# Reading a Sheet Face: A Minibinder Against Ribosomal Protein bS6

Picture a tyrosine lying on the open face of a beta sheet, broad and greasy, with a polar hydroxyl at its tip. Around it sit a methionine, an isoleucine and a leucine, and charged residues fringe the patch. This was the surface our binder had to cover, on the small ribosomal subunit protein bS6 from a Clostridiales bacterium.

Target sequence: MSTGYIIISAENAVLGFRNERKPNLSKRRYNMNKYELMYIISCDTAEEKREELIKKFSSYVEAKGGVVEGIDKIGMKKLAYPINFKNEGFYVLMNIQLNPAEVDAMAKLMNITEGIVRQLFVRKEA

The tyrosine is Tyr91, and its neighbours are Met38, Ile74 and Leu120. Asp72, Glu36 and Arg118 supply charge, while the loop at Leu79 to Tyr81 offers exposed backbone.

The binder was a 65-residue minibinder.

Starting design: EETLSEETLKFLIDVARALIDKFSKSTLKAFLKVFEAEAKKNGGELKEEIKKAIEEMRDVLKKRA

Predicted starting complex, target first:
Amino acid sequence: MSTGYIIISAENAVLGFRNERKPNLSKRRYNMNKYELMYIISCDTAEEKREELIKKFSSYVEAKGGVVEGIDKIGMKKLAYPINFKNEGFYVLMNIQLNPAEVDAMAKLMNITEGIVRQLFVRKEA
Amino acid sequence: EETLSEETLKFLIDVARALIDKFSKSTLKAFLKVFEAEAKKNGGELKEEIKKAIEEMRDVLKKRA
């Protein structure tokens, strides 16, 4: 079972992998939160497939009623700690607005998507 | 109460340094909070890497202030 996504925030030092957590009043949130979403695409993934993946995730955000504020295709960078025996990955940074209730589902989608090595959500201050 | 695994902490250090010039101020502050909390907890293998990451992020935040 994949549990490899992380959410961090400047207002909360609450960190860690996603578990069965009970937020205080999360089910009553109707507001969009701003996130800086970073994900790493495997160096073995062809450029055309990388563009497909980026479009897949940006379209997913919009389908859930969110907004894609920007996408920065940063490029190949070294991994100090290799993942799947690779020393590099293609870093993408997406600034999005998304209902916090949808973050788990998006993270789960990314975890099962071939070519996605890791991701990190950072909740931005409003 | 919540403790980051060594693997997670290594990943966060990697990402923070790799994208230090790309992340927003809000994101850098989030990493700072994480790393400052971790620096207080232990003097383990990652102590010096955490301290260096904190210094780098503080410097970047100063330049953007």
């Amino acid at each position: 079972m994949s549990t490899g996504y992380i959410i961090i925030s400047a207002e909360n030092a609450v960190l860690g992998f996603r578990n069965e957590r009970k937020p205080n009043l999360s089910k009553r949130r109707y507001n969009m939160n701003k996130y800086e979403l970073m994900y790493i695409i495997s160096c073995d993934t062809a450029e055309e497939k990388r563009e497909e993946l980026i479009k897949k995730f940006s379209s997913y955000v919009e389908a859930k009623g969110g907004v894609v504020e920007g996408i920065d295709k940063i490029g190949m960078k070294k991994l100090a700690y290799p993942i799947n025996f690779k020393n590099e990955g293609f870093y993408v940074l997406m600034n999005i607005q998304l209902n916090p209730a949808e973050v788990d589902a998006m993270a789960k989608l990314m975890n099962i998507t071939e070519g996605i090595v890791r991701q990190l959500f950072v909740r931005k201050e409003a | 109460e919540e403790t980051l695994s060594e693997e997670t902490l290594k990943f966060l250090i990697d990402v923070a340094r790799a994208l230090i010039d790309k992340f927003s101020k809000s994101t850098l502050k989030a990493f700072l909070k994480v790393f400052e909390a971790e620096a207080k907890k232990n003097g383990g293998e990652l102590k010096e890497e955490i301290k260096k990451a904190i210094e780098e992020m503080r410097d970047v935040l100063k330049k953007r202030a």

Its first helix lay across the sheet, its second ran beside the first, and a short loop joined them near Glu36. The structures and the shifts in binding described here all came from computation; none was measured. "The baseline" means the best design so far, replaced only when a variant was predicted to beat it.

## The sheet face and the connecting loop

The first variant, p.Leu19Phe/p.Lys33Ile, scored below the baseline, a plain predicted loss. Leu19, on helix 1, had packed against target Met38, Ile74 and Tyr91. Phe19 kept all three and reached Val92 and Leu93, while Ile33 on helix 2 gained Ala10. Yet binder Phe23 lost its contact with Leu93, so the larger ring may have crowded its neighbour. The baseline stood.

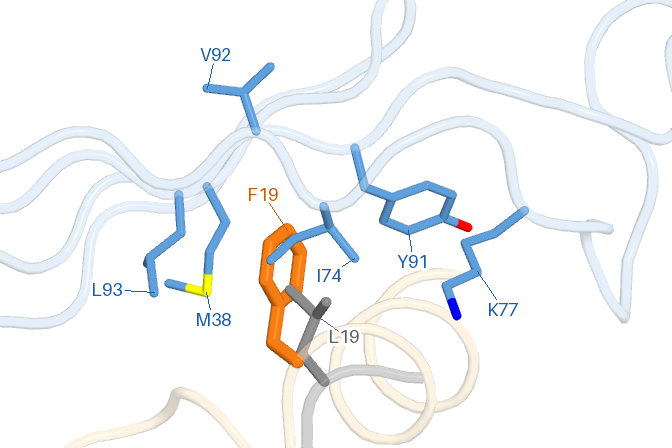
The p.Leu19Phe change, old side chain gray and new one orange, beside target residues Met38, Ile74 and Tyr91 in blue. Only one of the repeated predictions is pictured each time, with dashes for its possible hydrogen bonds; the text follows the consensus of the predictions, so the two can differ.

Next came p.Leu4His/p.Phe11Tyr/p.Thr27Asn, and here the modelled interface deteriorated badly. On helix 1, Tyr11 held Phe11's contacts with Ile6, Met38, Arg118 and Leu120 and added Ile40 and Gln119. His4, near the binder's start, swapped target Leu15 for Phe17, and Asn27 kept its hydrogen bond to Glu36. The loop residue Ser24, however, lost its backbone hydrogen bond to Glu36. One possible cost was placing polar groups against greasy surface, but three changes came together and none can be singled out. The baseline was kept.

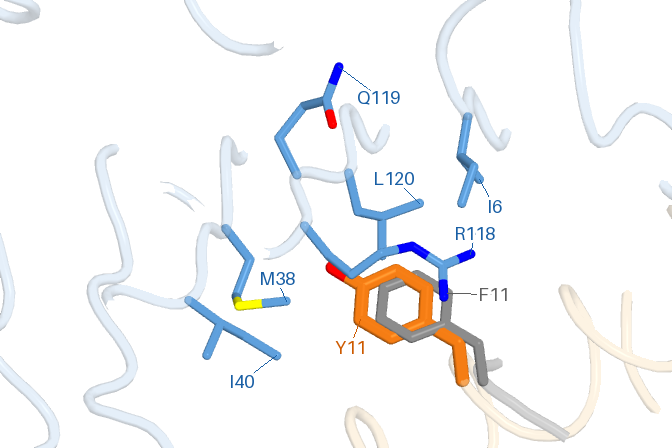
The p.Phe11Tyr change, with target residues Met38, Arg118 and Leu120 among those drawn.

With p.Phe23Val/p.Phe31Leu, predicted affinity was essentially level with the baseline. Val23, in the loop, only grazed Glu36, Met38 and Leu93, where Phe23 had packed firmly on the last two. Leu31, on helix 2, lost steady contact with Ile8 and Leu120. Elsewhere, Phe11 picked up Ile40 and Gln119, and Ile13 met Tyr81, which may have offset the losses. A tie did not displace the baseline.

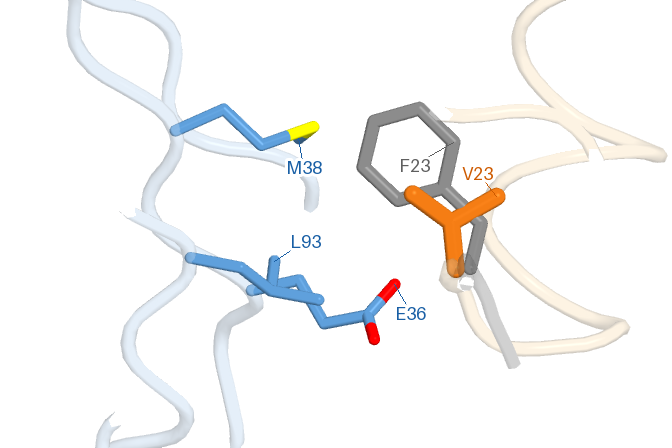
The p.Phe23Val change, shown with target residues Glu36, Met38 and Leu93.

The variant p.Phe23Met/p.Ala37Asn was also expected to leave affinity about where it was. Met23 had only a loose approach to Glu36, and position 37, on helix 2, touched nothing steadily before or after. Phe11 and Ile13 made the same new contacts as in the previous variant, though Asp14 lost its packing on Tyr81. The loop seemed able to do without an aromatic ring. Again the baseline remained.

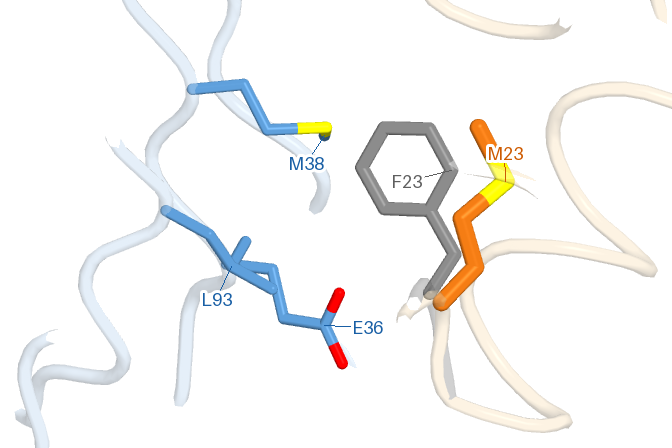
The p.Phe23Met change, shown with target residues Glu36, Met38 and Leu93.

## Helix 1, from the Ala80 loop to Tyr91

For p.Asp14Asn/p.Val15Leu/p.Phe23Met, the modelled interface improved, a plain predicted gain. On helix 1, Asn14 preserved the side-chain hydrogen bonds to the backbone of Ala80 and Tyr81. Leu15 widened Val15's contact with Met38 to take in Tyr91 and Leu120. Met23 still sat loosely, and Thr8 gained a hydrogen bond to Arg118. The longer greasy side chain at 15 plausibly helped, though no variant isolated it. All three changes were carried forward as the new baseline.

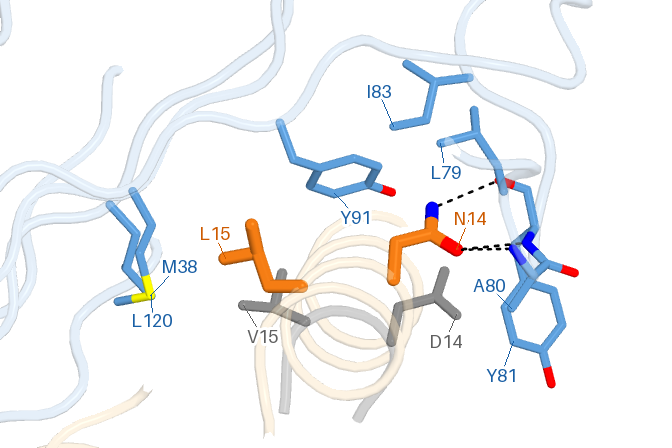
The p.Asp14Asn and p.Val15Leu changes, with target residues Met38, Tyr81 and Tyr91 among those drawn.

Then p.Thr8Asp/p.Ile13Leu/p.Ala30Lys, which was predicted to bind about as well as the baseline. Asp8 turned the hydrogen bond with Arg118 into a salt bridge, and Leu13 stayed on Tyr81. On helix 2, Ala30 had merely neared Val122; Lys30 packed on Leu15 and hydrogen-bonded to the backbone of Arg123. But the whole pose shifted, and Leu12, Ser26 and Thr27 each lost a contact. Gains and losses may have cancelled. The baseline was unchanged.

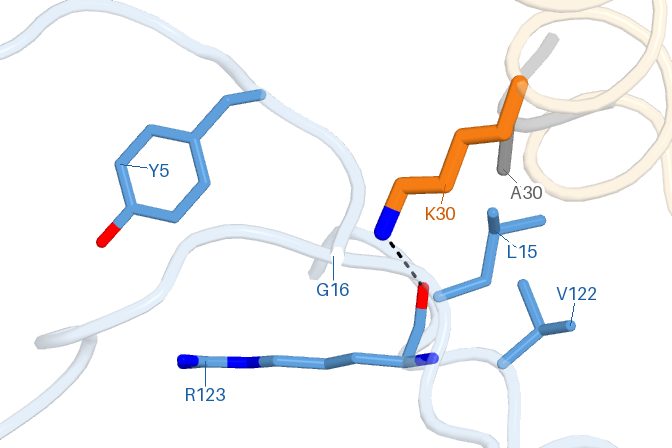
The p.Ala30Lys change, with target residues Leu15, Val122 and Arg123 among those drawn.

In p.Phe11Ile/p.Leu19Phe, both changes fell on helix 1, and the pair was expected to reduce affinity. Phe11 had covered Ile40, Arg118, Gln119 and Leu120; the smaller Ile11 kept only Arg118. Phe19 again added Val92 and Leu93, but Leu15 let go of Met38. Lost coverage at 11 is a reasonable suspect, with Phe19 a possible contributor. The baseline stayed put.

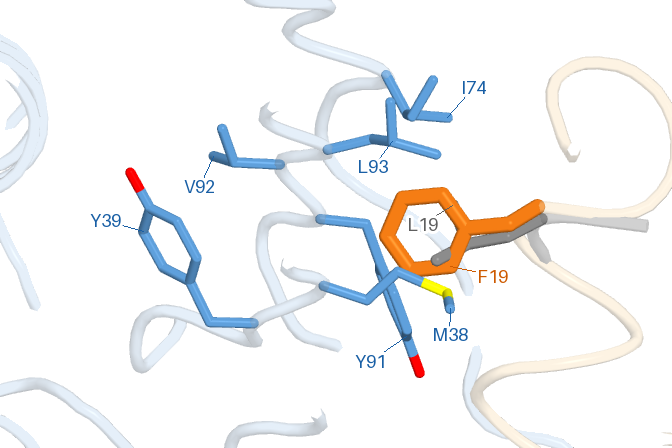
The p.Leu19Phe change in the newer baseline, with target residues Met38, Ile74 and Tyr91 among those drawn.

The variant p.Ala18Met/p.Ser24Asn scored below the baseline in the predictions. Met18, on helix 1, kept Tyr91 and added Lys77. Asn24, in the loop, retained both hydrogen bonds to Glu36 and also packed on Glu36 and Lys124. Nothing was visibly lost, so the contacts do not explain the decline. The baseline carried on.

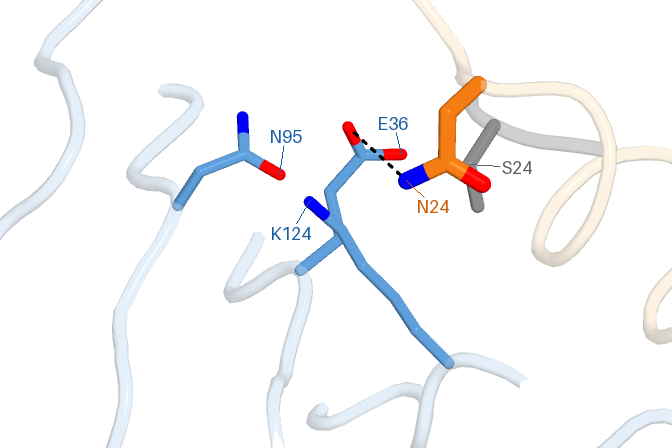
The p.Ser24Asn change, shown with target residues Glu36, Asn95 and Lys124.

## Helix 2 and the target's Phe17 loop

With p.Arg17Phe/p.Ala30Lys came a plain predicted gain. Binder Phe17, on helix 1, rested on Ala80 just as Arg17 had. Lys30 did much more than Ala30: its side chain hydrogen-bonded to the backbone of target Phe17 and Arg123, packed on that Phe17, and formed a salt bridge with Glu125. A positive charge suited that acidic neighbour, though the two changes were not separated. Both joined the baseline.

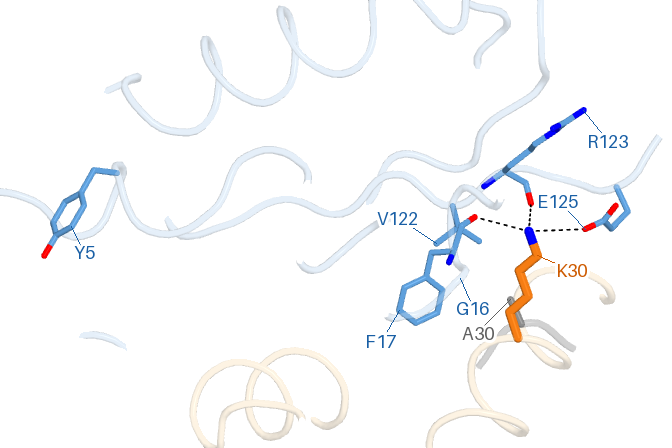
The p.Ala30Lys change, with target residues Phe17, Arg123 and Glu125 among those drawn.

For p.Asn14Val/p.Ser26Tyr/p.Lys30Met, the modelled interface deteriorated. Val14 gave up the hydrogen bonds to the Ala80 and Tyr81 backbone in exchange for packing on Leu79, Phe85, Asn87 and Tyr91. Met30 lost the salt bridge and hydrogen bonds, though it touched Ile6, Gly16, Phe17 and Val122. Tyr26, at the start of helix 2, spread over Arg123, Lys124 and Glu125 but no longer hydrogen-bonded to Glu125's backbone. Greasy contact may not have repaid the lost polar bonds. The baseline held.

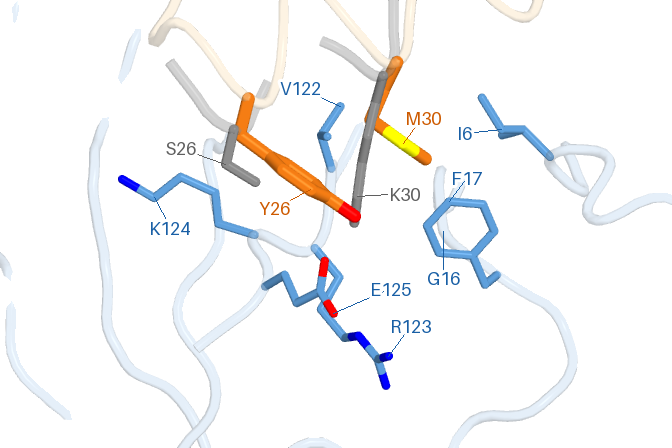
The p.Lys30Met and p.Ser26Tyr changes, with target residues Phe17, Arg123 and Glu125 among those drawn.

## The centre of the sheet revisited

Now p.Leu15Trp/p.Ser24Asn, for which a large loss in affinity was predicted. Trp15 kept Met38, Ile40, Tyr91 and Leu120 and added Arg118 and Gln119. Meanwhile Phe11 slid off Gln119 and Leu120, and Asn24 lost its side-chain hydrogen bond to Glu36. The bulky tryptophan may have pushed Phe11 aside. The baseline was not replaced.

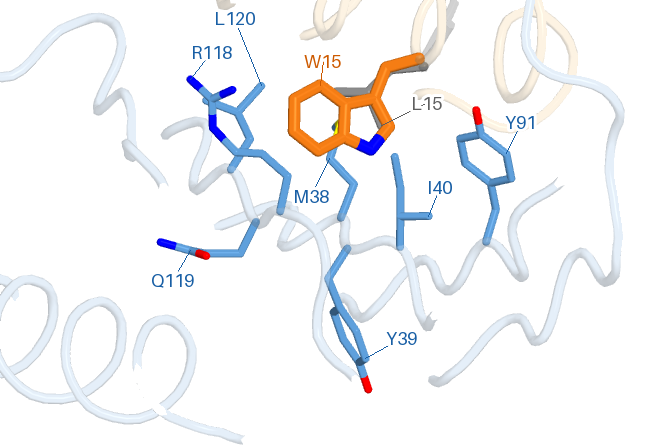
The p.Leu15Trp change, with target residues Met38, Tyr91 and Leu120 among those drawn.

The variant p.Glu2Asn/p.Lys10Gln/p.Leu19Met was expected to match the baseline closely. Asn2, in the opening loop, lost Val14, while Gln10 stayed on Tyr81. Met19 held Met38, Ile74 and Tyr91 and extended to Val92 and Leu93. Methionine is greasy and flexible, which probably let it stand in for leucine. No change was adopted.

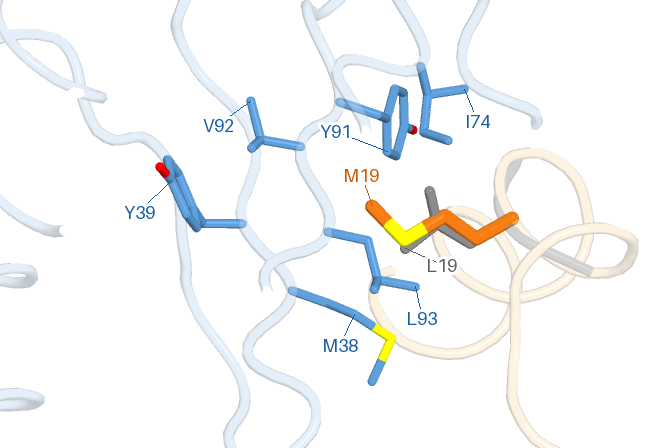
The p.Leu19Met change, with target residues Met38, Ile74 and Tyr91 among those drawn.

Then p.Leu19Ala/p.Ser24Thr/p.Lys30Pro scored far below the baseline in the predictions. Ala19 was left with a glancing approach to Ile74. Pro30 lost every polar bond Lys30 had made, while Thr24 kept both hydrogen bonds to Glu36. Missing greasy surface at 19 and missing charge at 30 could each have contributed. The baseline survived.

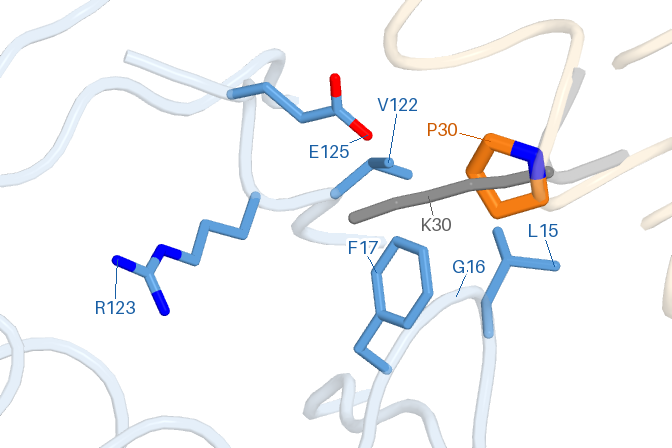
The p.Lys30Pro change, with target residues Phe17, Arg123 and Glu125 among those drawn.

## The loop and helix 2 against Met38

With p.Met23Glu/p.Phe31Tyr, a severe predicted loss followed. Phe31 had packed on target Phe17, Met38 and Leu120, and Met23 had hovered near Glu36. The model could not place this variant reliably, so its new contacts cannot be read. A second negative charge near Glu36 may have been unwelcome. The baseline remained.

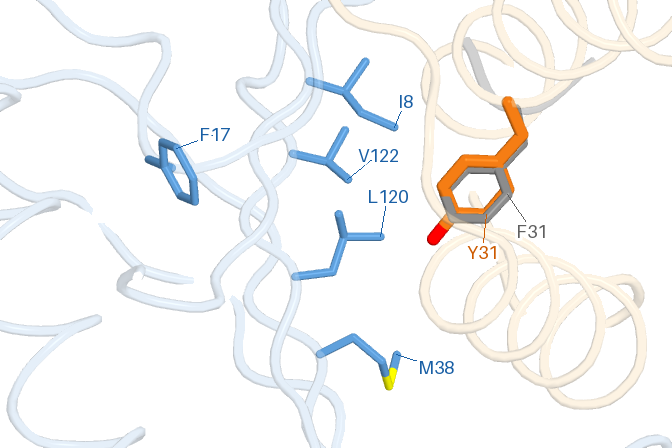
The p.Phe31Tyr change, with target residues Phe17, Met38 and Leu120 among those drawn.

The variant p.Thr8Pro/p.Leu19His/p.Lys22Arg, all on helix 1, was predicted to bind far more weakly. Pro8 lost the hydrogen bonds to Glu11 and Arg118. His19 dropped Ile74, and Arg22 lost its salt bridge with Asp72 despite keeping its charge. Several anchors went at once, so the blame stays shared. The baseline was retained.

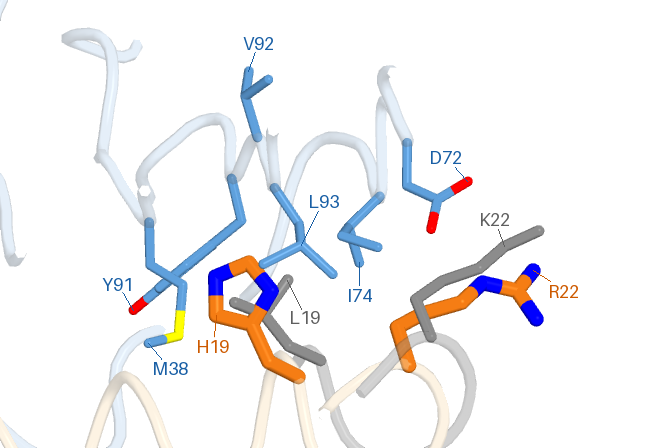
The p.Leu19His and p.Lys22Arg changes, with target residues Asp72, Ile74 and Tyr91 among those drawn.

For p.Met23Ser/p.Ser24Thr/p.Phe31Asn, the modelled interface deteriorated sharply. Once more no dependable placement emerged, leaving only the old contacts to consider. Polar Asn31 was probably a poor substitute for a ring set against Phe17, Met38 and Leu120, but the loop changed too. The baseline stood.

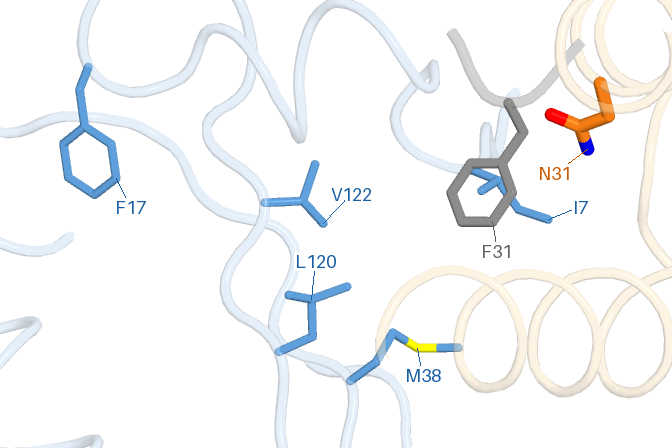
The p.Phe31Asn change, with target residues Phe17, Met38 and Leu120 among those drawn.

## Both ends of the footprint

In p.Asn14Asp/p.Lys30Glu/p.Glu49Lys, predicted affinity was practically unchanged. Asp14 kept the hydrogen bonds to the backbone of Ala80 and Tyr81. Glu30 gave up Lys30's polar bonds and packed on Gly4, Ile6 and Val122 instead. Lys49, on helix 3, stayed on Tyr81. Asparagine and aspartate evidently offered similar bonding at 14, but why the reversal at 30 cost so little is unclear from the contacts. The baseline was left as it was.

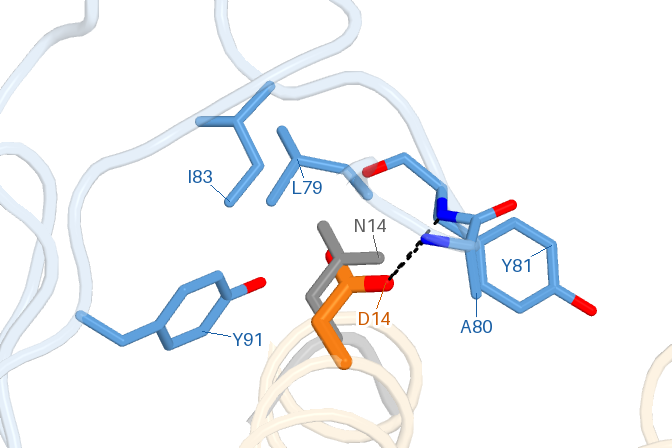
The p.Asn14Asp change, with target residues Leu79, Ala80 and Tyr81 among those drawn.

## The design that emerged

The overall best was therefore the baseline set by p.Arg17Phe/p.Ala30Lys, which also carried Asn14, Leu15 and Met23. Its predicted gain over the starting design was large, and its interface was modelled with confidence.

Final sequence: EETLSEETLKFLINLAFALIDKMSKSTLKKFLKVFEAEAKKNGGELKEEIKKAIEEMRDVLKKRA

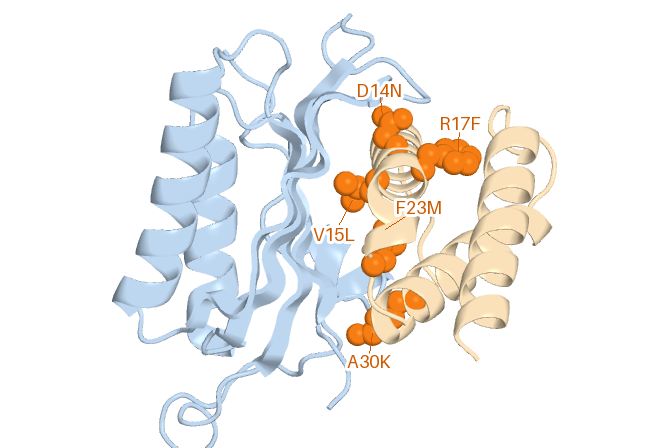
The whole final complex, target pale blue and binder pale orange, with side chains that differ from the start as orange spheres.

## What this target wants from a binder

The predictions favor a greasy stripe on helix 1, facing Met38, Ile74, Tyr91 and Leu120. Position 19 wants leucine or methionine; alanine, histidine and phenylalanine all appeared in weaker variants. Leucine is the best-supported choice at 15, where tryptophan looked too large. Phenylalanine is the safer choice at 11, since tyrosine and isoleucine both came with losses.

Around that stripe, the predictions favor polar partners. Position 14 wants a side chain that can hydrogen-bond to the backbone at Ala80 and Tyr81, and asparagine or aspartate served. Lysine at 22 pairs with Asp72, a bond arginine did not keep. Lysine at 30 fits near Glu125, and methionine or proline there accompanied losses, yet glutamate was tolerated in company, so that preference is softer.

On helix 2, position 31 wants a greasy side chain; leucine held level in the starting design, whereas tyrosine and asparagine fared badly alongside polar changes at 23. Position 23 itself accepted phenylalanine, valine or methionine. Serine at 24 is worth keeping for its bonds to Glu36, although its replacements were never tested alone. Most of these changes travelled in groups, so each preference is a computed lead awaiting an experiment.